The target is an antibiotic biosynthesis monooxygenase from Rhodobacterales, possibly just one domain of the protein. The site is a mostly helical surface that mixes small nonpolar side chains with charged ones.

Target sequence: MYVVTVSLTAVAGRAAELRAVLAENAARSVADEPGCRRFDVCETEGAPGRFFLYELYDDRAAFDSHLATPHYAVFRDRSAALVQDKEVQTHVLDPR

The starting design was a 94-residue minibinder: GEEERKERARKEVALEMKALEKILKAIKEIESPEELREFLEEALEEARELGMADDMLAIIKVLIRQAEKGEREKMKKLVEEYMKHRREYGKELQ

All structures and effects described here were computed, and none was measured by experiment.

In the starting model, the binder's third helix lay against target Asp64, Leu67 and Ala68, and its fourth against Pro70, Ala73 and Asp77. Binder Glu12, Glu16 and Asp55 all formed salt bridges with target Arg76. Each variant was made from the best design so far, which I'll call the reference.

The H85K variant was set against the starting design, and its predicted binding was about the same. On the binder's fourth helix, His85 had rested on target Pro70, whereas the lysine reached Ala73 and Val74. Binder Lys61 also picked up target Asp64. Trading one nonpolar contact for its neighbors apparently gained little, and the reference stayed.

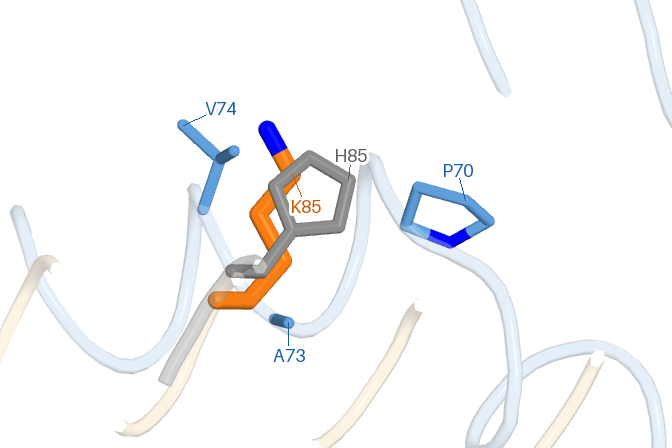
H85K beside target Pro70, Ala73 and Val74, with the old side chain in gray, the new one in orange and target residues in blue. Each close-up shows one of several predicted models, with close polar atoms joined by dashes; some don't hold up in repeat predictions, and the text doesn't count them.

M83L and H85K, placed in the reference together, were predicted to favor binding. This time Lys85 covered target Pro70, Ala73 and Val74 at once, while binder Tyr82 lost its hydrogen bond to target Arg76. Neither methionine nor leucine at 83 made steady contact with the target. Since H85K alone had been neutral, leucine may have helped by settling the fourth helix, though it was never tried alone. Both changes were carried forward.

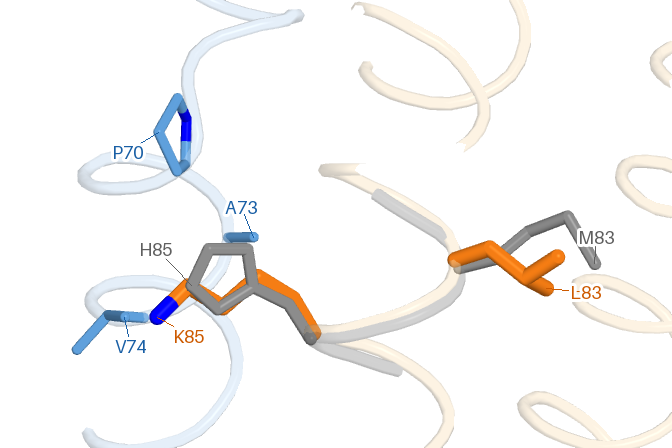
H85K and M83L, with target Pro70, Ala73 and Val74.

For E12G with A58R, the computed call was binding sharply down. Glu12, on the binder's first helix, had only grazed target Arg76, but Ala58, on the third, had sat against Asp64 and Leu67. Neither replacement held a steady contact, and the binder docked differently. Crowding by arginine or loosening of a helix by glycine could have been responsible.

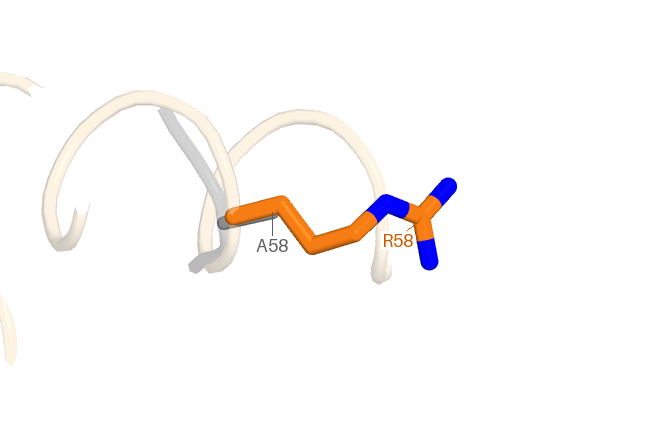
A58R, with the old binder laid onto the new pose and no target residue near enough to draw.

In the screen, K85Q with R86W was predicted to weaken binding greatly. Binder Lys85 had covered the nonpolar patch around target Pro70, and its neighbor Arg86 had formed a salt bridge with Asp77. The variant could not be placed reliably on the target. Tryptophan adds bulk and removes that positive charge, but the two changes could not be judged separately.

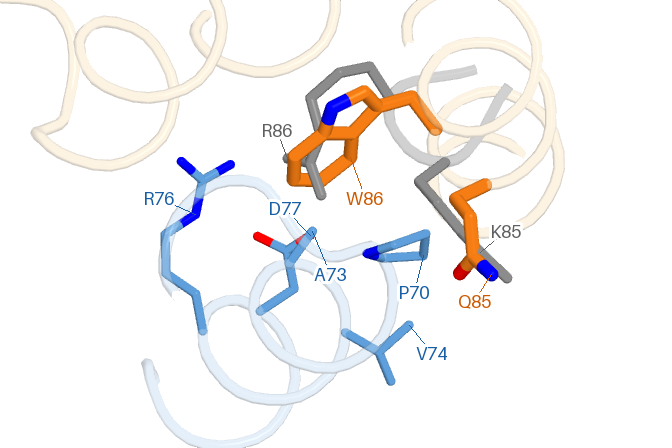
K85Q and R86W, with target Pro70, Ala73, Val74, Arg76 and Asp77.

There was reason to expect that K61G made binding much weaker. Lys61, on the binder's third helix, had sat close to the like charge of target Arg60, so removing it might have seemed a relief. Yet no dependable binding mode emerged. Perhaps glycine destabilized the helix, or the lysine's charge was useful near target Asp64.

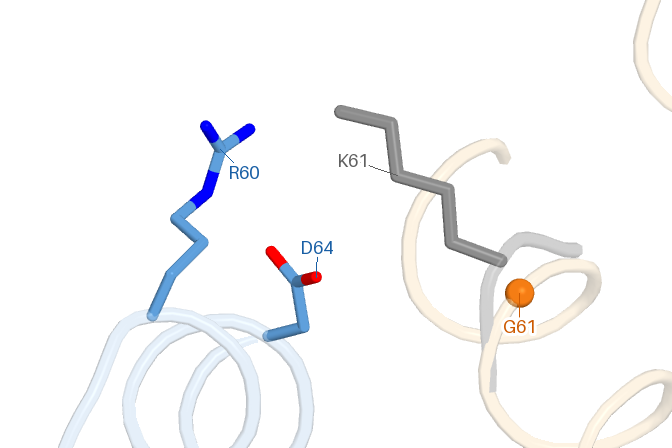
K61G, with target Arg60 and Asp64.

Compared with the reference, the A53F and R86A variant was far inferior in predicted binding. Binder Ala53, in a loop, had only brushed target Arg76, and the model gave no trustworthy complex with phenylalanine there and alanine at 86. Losing the Arg86 bridge to target Asp77 was one plausible cause, and the added bulk in the loop was another.

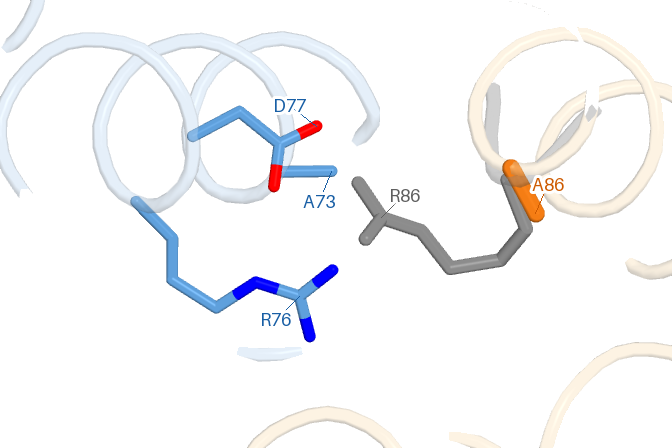
R86A, with target Ala73, Arg76 and Asp77.

R65V with K85V seemed inconsequential for predicted binding. On the binder's third helix, Arg65 had touched target Ala61 and paired with Asp64, and valine did neither. Val85 kept the contacts with Pro70, Ala73 and Val74, which suggested that this patch mainly needs hydrocarbon, whether from valine or a lysine's stem. The Arg65 bridge looked dispensable, unless the two changes offset each other. The reference stayed.

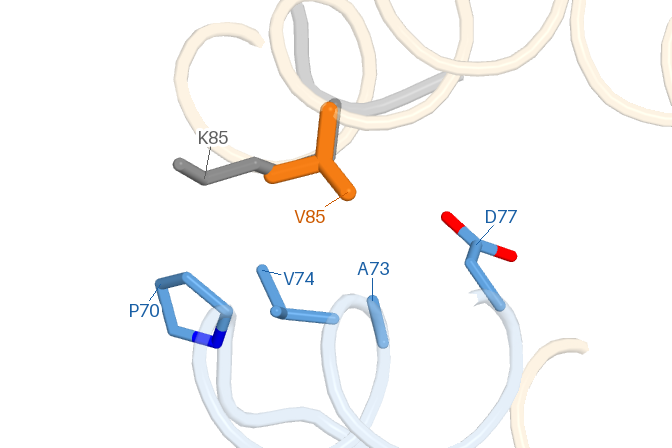
K85V, with target Pro70, Ala73, Val74 and Asp77.

The call for E12Y was that modelled binding went down. Both glutamate and tyrosine at this binder position merely skimmed target Arg76, so the contacts did not explain the drop. An acid may suit the arginine's surroundings even without a close pairing.

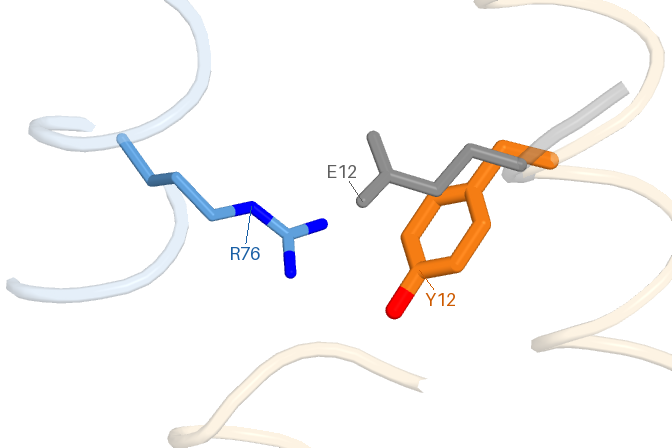
E12Y, with target Arg76.

A58R on its own was predicted to weaken binding severely. The binder again lost the alanine's contacts with target Asp64 and Leu67 and shifted to another pose, so this change was enough to reproduce the earlier loss without E12G. Arginine might look like a partner for Asp64, but the helices probably approach too closely here to accommodate it.

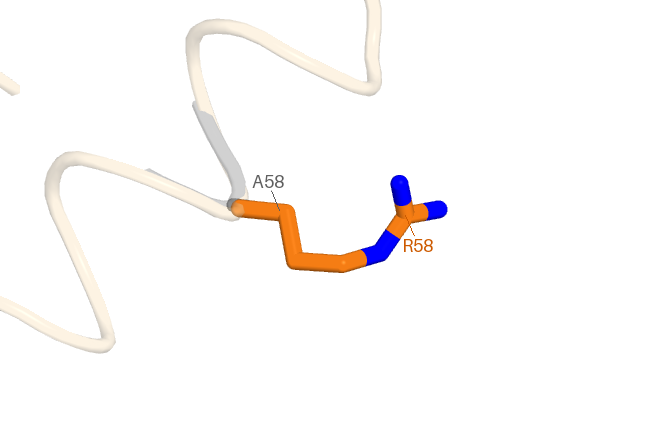
A58R, with the old binder overlaid on the new pose and no target residue within drawing range.

K85R was expected to make binding neither stronger nor weaker. Binder Arg85 kept target Val74, let go of Pro70 and Ala73, and formed a salt bridge with Asp77. The new charge pair may have just compensated for the lost nonpolar contact, and lysine was retained.

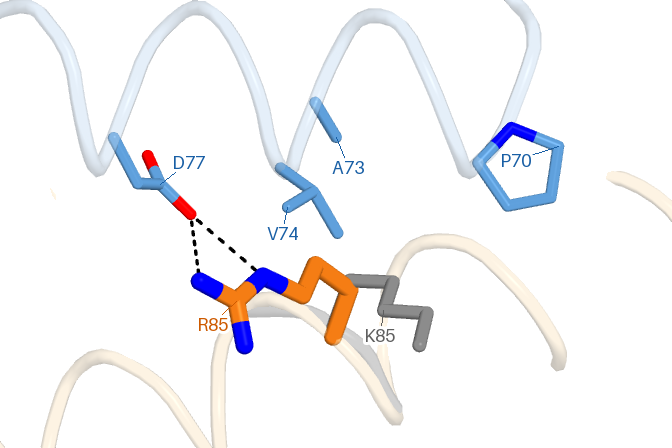
K85R, with target Pro70, Ala73, Val74 and Asp77.

Set against the reference, the Y82M variant showed far superior predicted binding. Tyr82, on the binder's fourth helix, had leaned on target Ala73 and had already lost its hydrogen bond to Arg76. Methionine lay against Pro70 instead, and binder Arg5 gained a contact with target Ala80. A flexible nonpolar chain plausibly fitted the proline ring better than a rigid aromatic could, letting the helices seat more snugly. This became the reference.

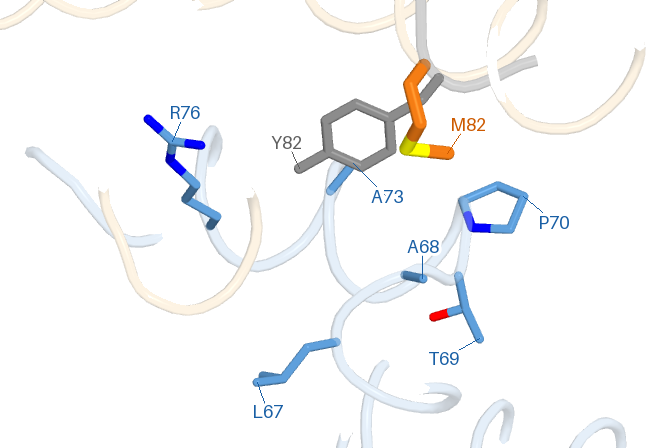
Y82M, with the target stretch from Leu67 to Pro70, plus Ala73 and Arg76.

A58W appeared highly unfavorable to binding in the computation. With tryptophan replacing the binder's small contact with target Asp64 and Leu67, no credible docking was found. A charged and an aromatic replacement had now both done badly, pointing to size as the likely problem.

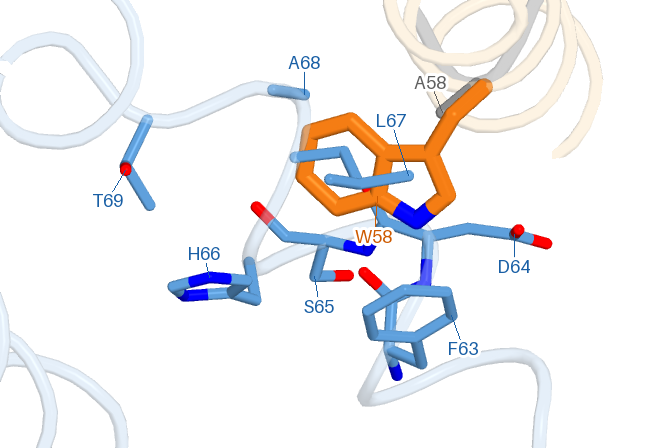
A58W laid onto the earlier design's pose, with target Phe63 through Thr69.

For A67V, the call was predicted binding up. This position on the binder's third helix had no steady target contact with either side chain, and the variant actually lost two interactions, binder Arg5 with target Ala80 and binder Glu12 with target Arg76. The contacts therefore did not account for the gain, although valine may have filled out the binder's own interior. The change was carried forward.

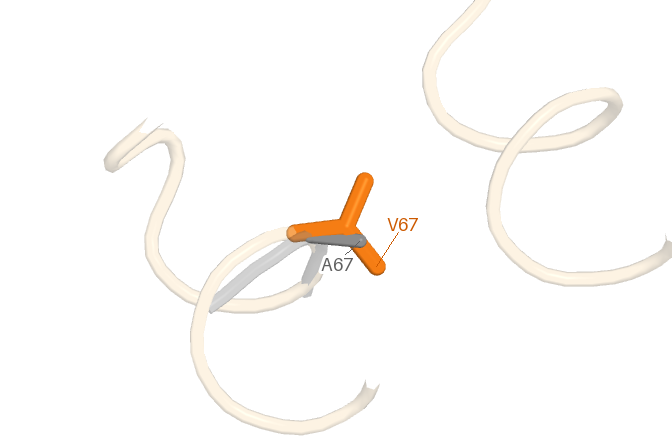
A67V, with no target residue close enough to be drawn.

E92Q was predicted to leave binding essentially unchanged. Glu92, near the end of the binder's fourth helix, had made only glancing contact with target Arg78, and glutamine made no steady contact. The bridge from binder Glu12 to target Arg76 returned with no net benefit. Position 92 seemed peripheral, and the reference stayed.

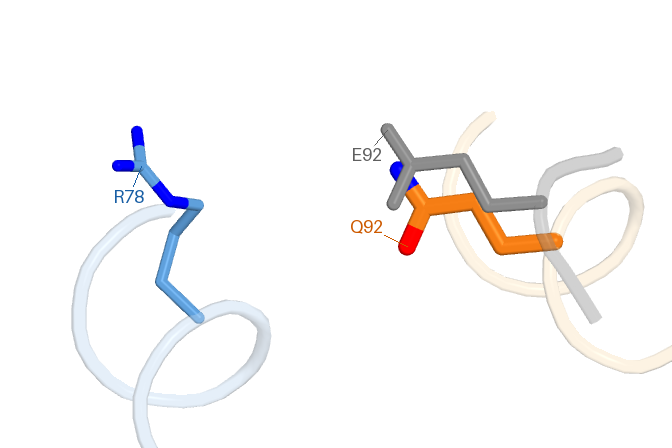
E92Q, with target Arg78.

There was reason to expect much weaker binding from K61M with E92K. The variant had no reliable placement on the target. Methionine removed the binder's positive charge near target Arg60, while Lys92 introduced one near target Arg78. Either could have mattered. Methionine suits helices, so if position 61 was responsible, lost charge would explain both this result and K61G better than helix stability would.

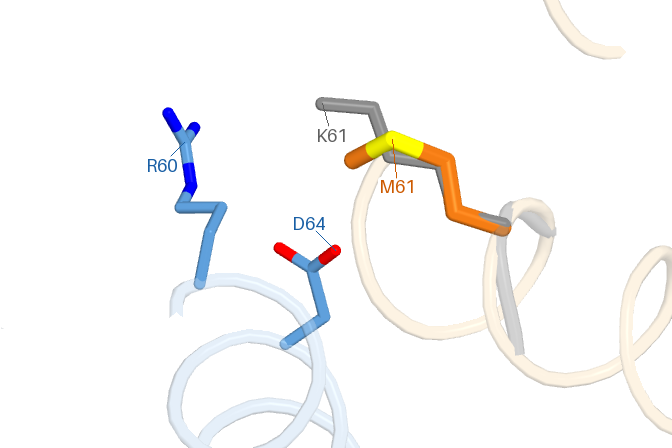
K61M laid onto the earlier design's pose, with target Arg60 and Asp64.

The R86E variant was far inferior to the reference in predicted binding. By this stage binder Arg86 no longer bridged to target Asp77 and simply sat near the like charge of Arg76. Glutamate turned that into a salt bridge, and binder Glu12 regained its own. However, binder Leu78 lost target Ala68, and Lys85 lost Pro70 and Val74. The new pairing may have drawn the fourth helix off its nonpolar footing, or the acid may have been unwelcome near Asp77.

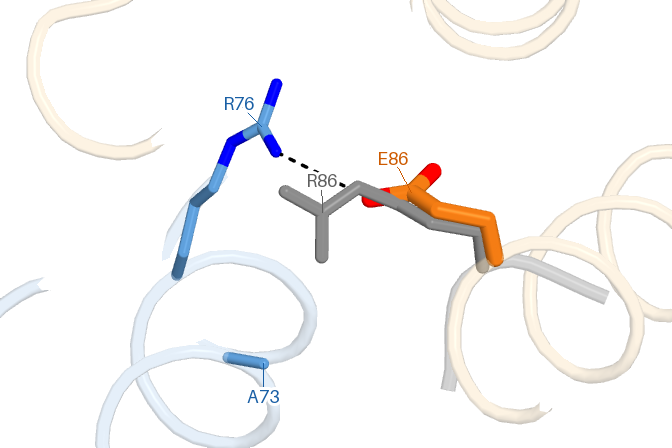
R86E, with target Ala73 and Arg76.

The best design overall carried A67V, Y82M, M83L and H85K. It ranked far above the start, with a confidently predicted interface.

Final sequence: GEEERKERARKEVALEMKALEKILKAIKEIESPEELREFLEEALEEARELGMADDMLAIIKVLIRQVEKGEREKMKKLVEEMLKKRREYGKELQ

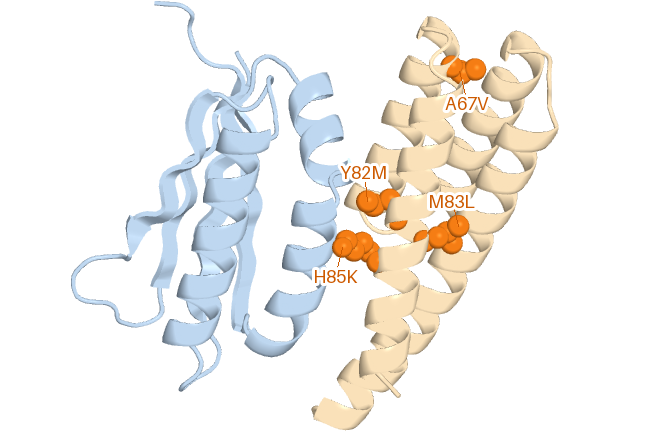
The final complex, with the target in pale blue, the binder in pale orange and side chains that differ from the start as orange spheres.

For this target, the predictions favor close nonpolar contact along two binder helices. On the third, keep a small residue such as Ala58 against target Asp64 and Leu67, with Ile59 and Val62 alongside. On the fourth, they favor flexible Met82 on target Pro70, supported by Leu78 on Ala68 and Tyr89 on Asp77. Position 85 is more forgiving, with lysine or valine covering Pro70, Ala73 and Val74 and arginine also tolerated. Binder Glu16 and Asp55 supply the acidic partners for target Arg76, though neither was varied. Away from the interface, Val67 was favored, as was Leu83 in company with Lys85.

The predictions argue against bulk at binder position 58, tyrosine at 12, and replacing Lys61 or Arg86, even though both sit near target arginines. Every variant that removed either one did much worse, including a single change at each. An extra salt bridge was not enough to improve predicted binding when nonpolar contact with the target's Pro70 patch was lost along the way.